The binder covered a surface of a CBS domain-containing protein from Bacillota that spanned helices, strands and their connecting loops, and that mixed nonpolar side chains with several arginines. All structures and binding effects described here were predicted by computation, and none was measured.

Target sequence: MVHHKKVRDVMIPLADYATVGEDATLKDAIEVMRRALTRAKGDTYIRCLLVLDKEQQPRGILTLRDLIRAIEPGFADPQKLAETIQWAASKPEFGWDKFFDEQQARERTRKTVKDVMRQVKLITVEADAPLLHAAFLMVKHNIGRLPVTEGDRVVGMVRLNEVFMEITGAVTA

Starting binder sequence: SYSIYKAIMRLTEILIKLNKKLRELEEKGEENSPEYKETKREKDETIDSIKSASKKLFYELDKEDLGDFPSEEEYEKM

The two are predicted to dock like this:
């Protein structure tokens, strides 16, 4: 039953997950994300990238939202959005084009992944850990996915989706 | 999240109208009038509503990536 499931039993193996180097440009990361979004259909649909250093060690996670925030500073946070709206609404001629500048967005894609990814301590879980331990870590740290490790090596990703499917499958069977 | 986008758009339109009204009153030299003061108060309230709706919007967008784990209150602390 779900109490005996290991993280490795439900994780997305690393080979099936989208990755990007921390020194890659945002342009490269966006291209990887676009391919991941169009390639996967169904439950393995990837909506974030695992960020690696040059030794292939996990450095963080880069979400679709992070990429959008990086090319449009008006989406950086709720305060910035409100300030952008106030500024645009104060002009004699309001236009939503003041909200998004394609040329500046293009220039921002020259930044690197490490320049824009959230700088947080990466919380991981061992592949042989009980699945419910991953659930605990997700709740404790308010995160929806964890890199899965065997020792220091990343072997996959486990998401709230996988945890949800296993738990709800057990209680509705 | 659709209703939050709609609310922000409506609040923005209100803010635009209030700013236009304030500019018209300023051009007439009526900055001390009751109408100017009331319009300014409405502007401040609209700005506060935009801030609140923006916090809700970002919570909903991040929830699509994180699931339902963080409550709205917990998210605001992240």
């Amino acid at each position: 039953m779900v109490h005996h499931k290991k993280v490795r039993d439900v994780m997305i193996p690393l080979a099936d997950y989208a990755t990007v180097g921390e020194d890659a440009t945002l342009k490269d990361a966006i291209e990887v994300m676009r391919r991941a979004l169009t390639r996967a259909k169904g439950d393995t649909y990837i909506r974030c990238l695992l960020v690696l250093d040059k030794e292939q060690q996990p450095r963080g996670i880069l979400t679709l939202r992070d990429l959008i925030r990086a090319i449009e500073p008006g989406f950086a946070d709720p305060q910035k959005l409100a300030e952008t709206i106030q500024w645009a609404a104060s002009k004699p001629e309001f236009g939503w084009d003041k909200f998004f500048d394609e040329q500046q967005a293009r220039e921002r894609t020259r930044k690197t992944v490490k320049d824009v990814m959230r700088q947080v301590k990466l919380i991981t879980v061992e592949a042989d850990a009980p699945l419910l331990h991953a659930a605990f870590l997700m709740v404790k740290h308010n995160i929806g996915r964890l890199p899965v490790t065997e020792g220091d090596r990343v072997v996959g990703m486990v998401r709230l989706n996988e945890v949800f499917m296993e738990i709800t499958g057990a209680v509705t069977a | 999240s659709y209703s939050i986008y709609k609310a922000i758009m409506r609040l923005t339109e209100i803010l635009i109208k209030l700013n236009k009204k304030l500019r018209e009153l300023e051009e007439k030299g009526e900055e001390n009038s009751p109408e100017y003061k009331e319009t300014k108060r409405e502007k401040d309230e609209t700005i506060d509503s935009i801030k609140s709706a923006s916090k809700k919007l970002f919570y909903e967008l991040d929830k699509e990536d994180l699931g339902d784990f963080p409550s709205e209150e917990e998210y605001e602390k992240m």

The starting design, a 78-residue minibinder, could not be placed on the target with confidence. Each variant was built from the running best and compared with it.

The first substitution, F58Y in binder helix 2, was predicted to be a neutral change and was not kept. The tyrosine hydrogen-bonded to the backbone of target F75 and lay against F75, D77, P78 and L81. The start offered no reliable contacts for comparison.

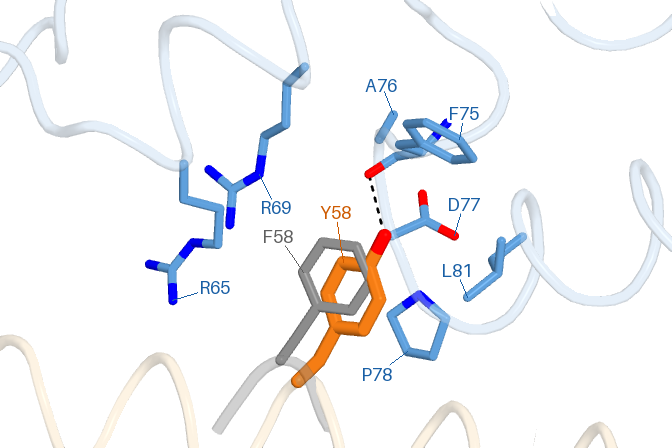
F58Y near target F75, D77, P78 and L81, with the old side chain in gray, the new one in orange and target residues in blue. In every panel, a dashed line is a polar contact in that particular model; the text goes by what most predictions agree on, which may be fewer bonds.

For the binder carrying N19F, in helix 1, the modelled association was favored over the starting design, and this variant became the running best. The phenylalanine rested on target A89 and S90. Such small side chains leave room for a ring, which probably covered this helical surface better than a short, polar asparagine.

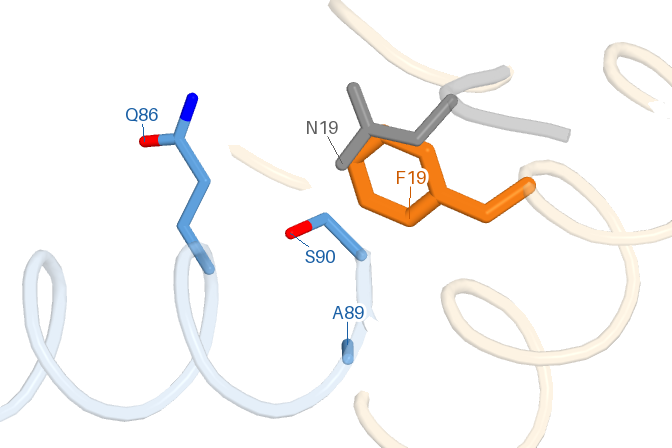
N19F near target Q86, A89 and S90.

Predicted binding after I47M, E64D, D65E and Y75W together was about the same, and the set was dropped. Binder M47 added target A82 to the isoleucine's contact with Q86. Binder D64 lost a salt bridge to target R47, although both it and E65 formed backbone hydrogen bonds to target R145. Binder W75 gave up the tyrosine's hydrogen bond to target R65. These gains and losses may have offset one another.

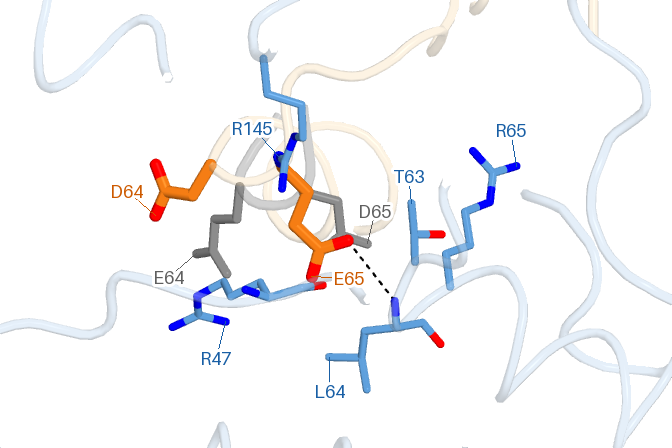
D65E and E64D near target R47, T63, R65 and R145.

Once S54L was made in helix 2, the computed interaction was preserved at about its previous level, and the running best stood. The serine had touched only target P78, whereas leucine also reached L81 and A82. The pose shifted, however: binder D62 and D65 gained salt bridges to target R69 and R65, while binder I50 left target A82 and binder F58 left R65. The added nonpolar contact thus came with a rearrangement and no net benefit.

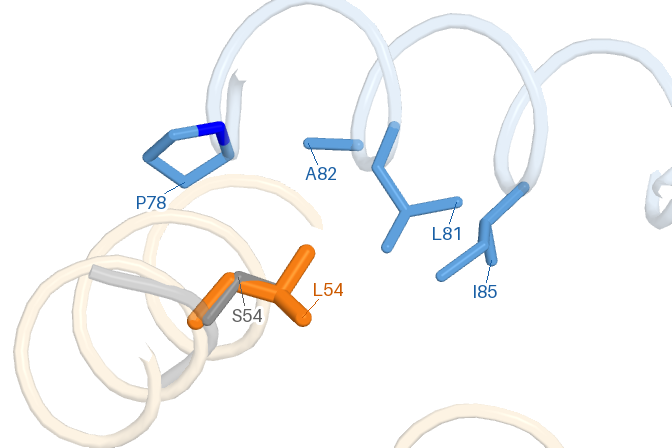
S54L near target P78, L81 and A82, with the old binder overlaid on the new pose.

E64D alone, in helix 2, was predicted to be neutral and was not retained. The shorter acid still touched target R47 but traded its salt bridge there for a backbone hydrogen bond to target R145, suggesting that this ion pair was replaceable.

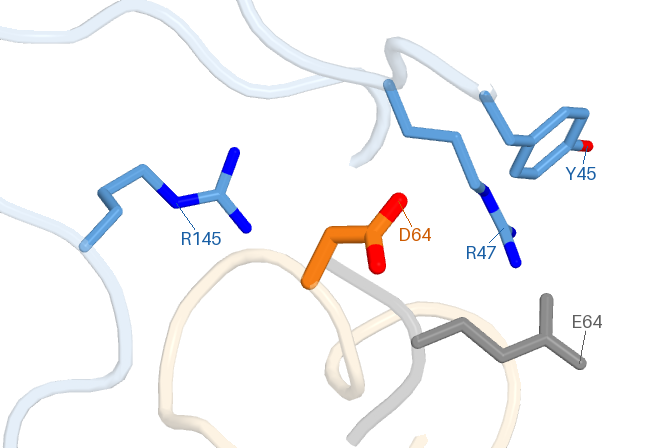
E64D near target R47 and R145.

With I47F, S54L, F58Y and L61E, all in helix 2, the modelled association was favored over the running best, and all four were carried forward. Binder F47 covered target A82 and E83 as well as Q86, and L54 again extended from target P78 to L81 and A82. Binder Y58 added a hydrogen bond to the backbone of target F75. Binder L61 had made no lasting contact, whereas E61 formed salt bridges with target R65 and R69, a natural match of charges.

The pose shifted, bringing binder L15 and F19 onto target Q86 and removing, among other contacts, the hydrogen bond from binder Y75 to target R65. S54L and F58Y had each been neutral alone, but no single substitution could be credited with the gain.

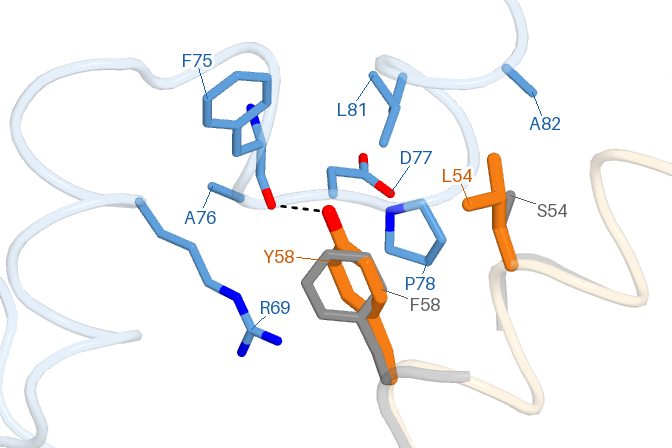
F58Y and S54L near target R69, F75, P78, L81 and A82, with the old binder overlaid on the new pose.

Predicted binding after P70I, in the loop following helix 2, was much stronger, and this variant became the running best. The proline had lain against target I123 and I143, whereas the isoleucine met V120. Binder L66 also gained contact with target I61, and binder E64 formed a salt bridge with target R65. Exchanging one nonpolar contact for another hardly explained so large a gain, and removing the proline's backbone constraint may have let the neighboring residues settle more favorably.

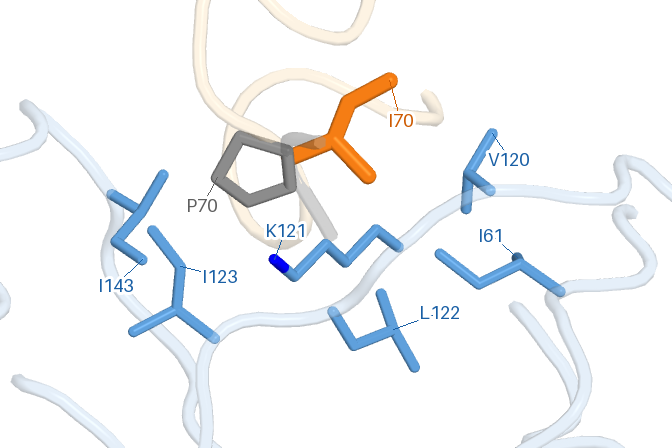
P70I near target V120, I123 and I143.

Once Y58E was made, the computed interaction was severely undermined, and the substitution was rejected. The tyrosine had spanned target R69, D77, P78 and L81 and bonded to the backbone of F75. With glutamate, no reliable pose remained. A negative charge close to target D77 and a partly nonpolar patch was a plausible cause, despite the nearby arginine.

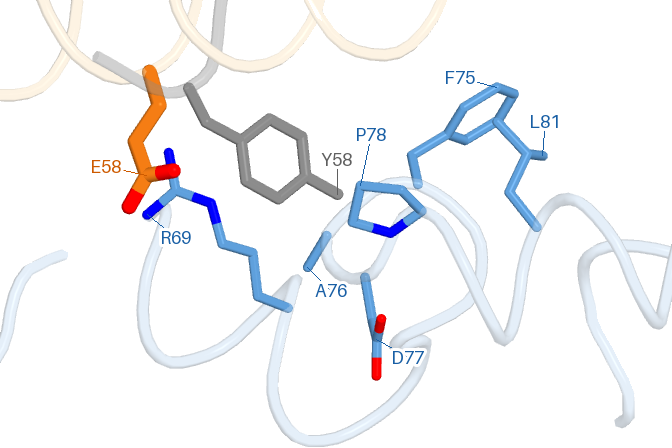
Y58E near target R69, F75, D77, P78 and L81.

The combination of K43L, D62N, F69Q and S71A was a large predicted setback and was discarded. Binder N62, now uncharged, lost the salt bridges to target R69 and R118. Binder F69 had nestled among target C48, I61, R145 and M157; the glutamine kept only I61 of these, while reaching L122 and the backbone of I123. Binder position 43 still only grazed target Q86, and A71 lost faint contacts with target H141 and I143. The lost charge and ring were the likeliest causes, though neither was tested alone.

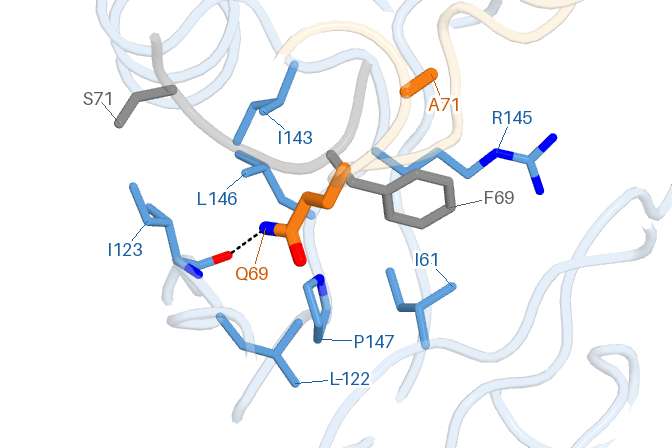
F69Q and S71A near target I61, L122, I123, I143 and R145.

For the binder carrying E74M, in helix 3, the modelled association was on par with the running best, which was retained. The glutamate had touched target K121 and hydrogen-bonded to its backbone, whereas methionine lay against L122. Binder F69 gained contact with target L50, but binder D68 lost its backbone pairing with target R145, consistent with a roughly even exchange.

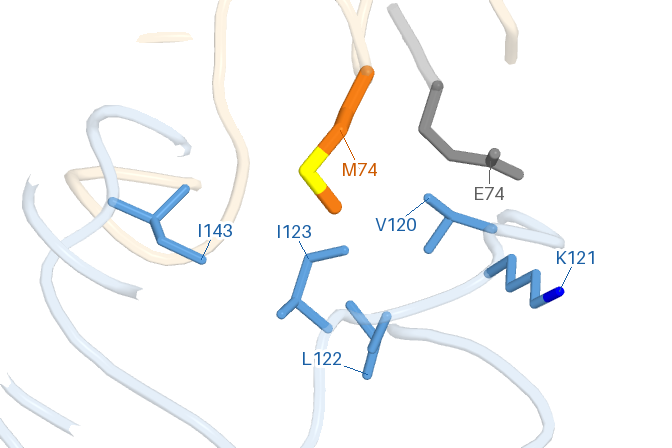
E74M near target V120, K121 and L122.

Predicted binding after R23H, in helix 1, was essentially unchanged, and the arginine was kept. Histidine lost the hydrogen bond to the backbone of target S90 and found no stable replacement, so that bond appeared to contribute little.

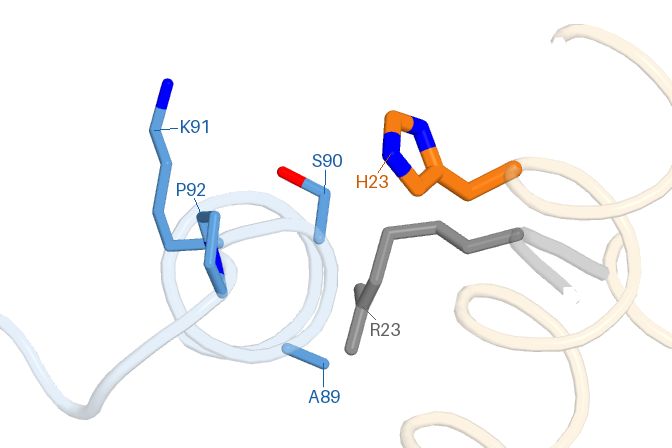
R23H near target A89, S90, K91 and P92.

Once K43N, L54A, E64D and D65P were made, the computed interaction was undermined, and none was adopted. Binder A54 touched target P78 but no longer reached L81 or A82. Binder D64 and P65 both lost salt bridges to target R65, and binder E61 lost its bridge to target R69. Binder N43 remained marginal to the interface. Proline can also distort a helix, so reduced packing, lost ion pairs and backbone strain could all have contributed.

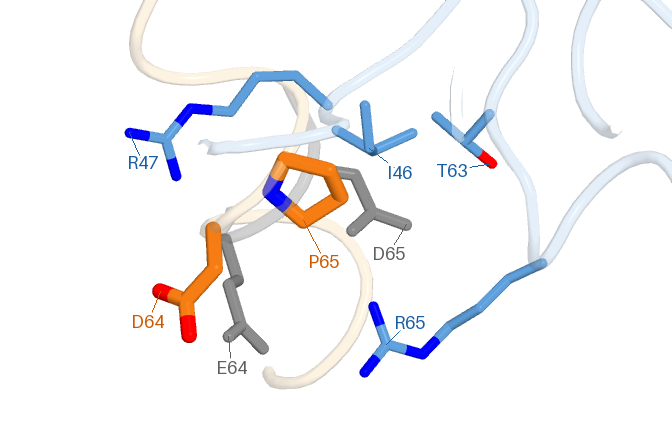
D65P and E64D near target R47, T63 and R65.

K43Q, in helix 2, was a neutral change in the prediction and was not carried forward. Glutamine, like lysine, merely brushed target Q86, as expected for a position at the rim of the interface.

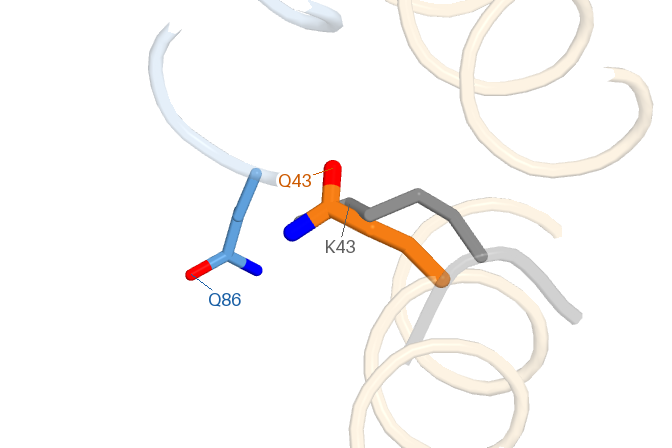
K43Q near target Q86.

With Y58K, the modelled association was comparable to that of the running best, and the tyrosine stayed. Lysine kept contact with target R69 and P78, despite sharing the arginine's charge, but lost D77, L81 and the bond to the backbone of target F75. A ring was therefore not essential here. Lysine's longer nonpolar stem, and a charge compatible with target D77, might explain why it was tolerated where glutamate was not.

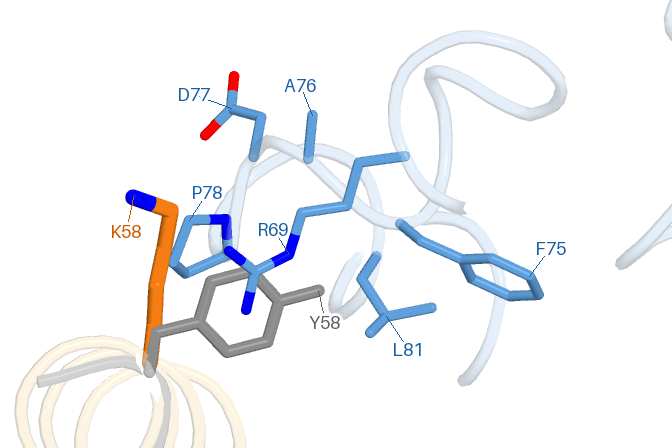
Y58K near target R69, F75, D77, P78 and L81.

Predicted binding after Y75F, in binder helix 3, was stronger, and this variant became the running best. Neither ring made a persistent contact with the target, so direct contacts did not explain the gain. Binder D68 acquired a hydrogen bond to the backbone of target G144 and binder E74 reached target V120, which suggested an indirect effect on how this end of the binder sat.

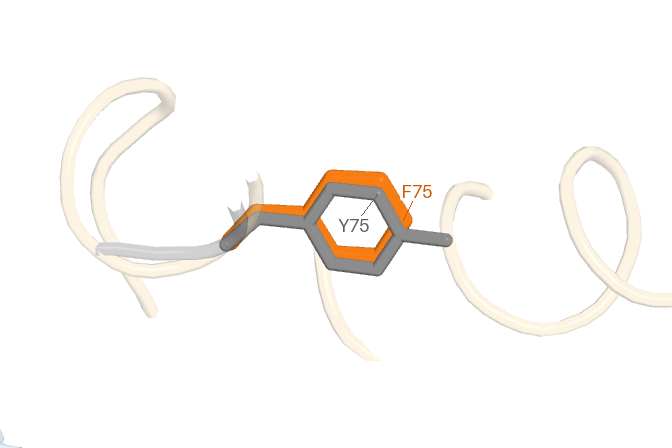
Y75F, with no target residue close enough to be drawn.

Once R23Q was made, the computed interaction remained much as in the running best, and the substitution was not kept. Like histidine, glutamine gave up the hydrogen bond to the backbone of target S90 at no evident cost.

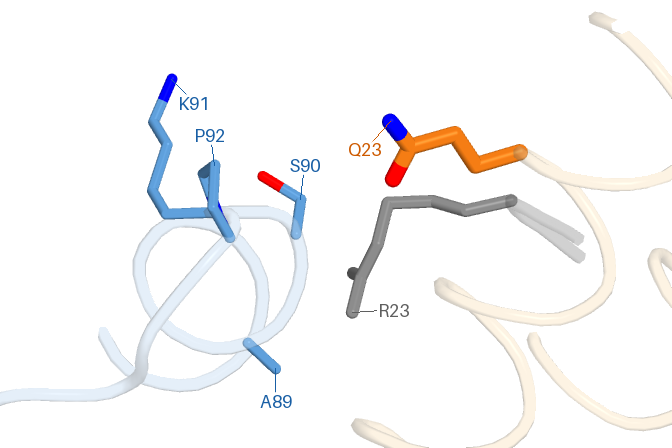
R23Q near target A89, S90, K91 and P92.

The best design overall carried N19F, I47F, S54L, F58Y, L61E, P70I and Y75F. It had a confidently modelled interface and was predicted to bind far better than the start.

Final binder sequence: SYSIYKAIMRLTEILIKLFKKLRELEEKGEENSPEYKETKREKDETFDSIKSALKKLYYEEDKEDLGDFISEEEFEKM

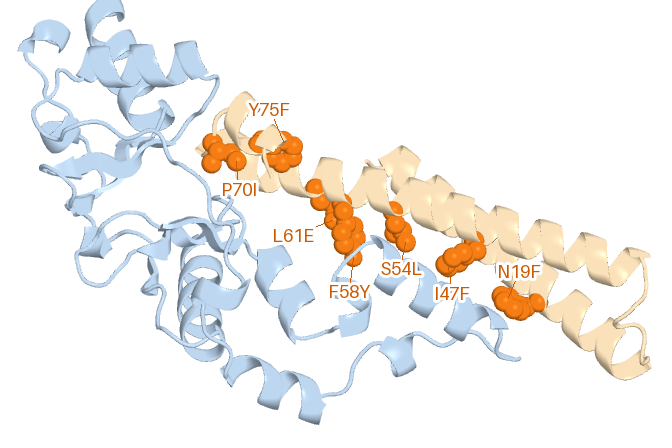
The final complex, with the target in pale blue, the binder in pale orange and side chains that differ from the start as orange spheres.

Taken together, the predictions favored nonpolar coverage of the target helix running from P78 to S90. Binder F19 supplied this at target A89 and S90 and was beneficial on its own, while binder L15, F47, I50, L54 and Y58 covered the rest. Against target R47, R65, R69, R118 and R145, the favored design presented acids at binder positions 61, 62, 64, 65 and 68, with D68 also pairing with the backbone of target G144 and R145. Beside them, binder L66 and F69 lay against target I61. The predictions strongly preferred isoleucine to proline at binder position 70, facing target V120, and also preferred phenylalanine to tyrosine at binder position 75, apparently indirectly. Binder positions 23, 43 and 74 tolerated the single substitutions tried.

The clearest predicted liability was glutamate at binder position 58. The predictions also disfavored sets of substitutions that removed the charge of binder D62 along with the ring of F69, or that shortened binder L54 while placing proline at position 65, although the individual costs within those sets remained unresolved.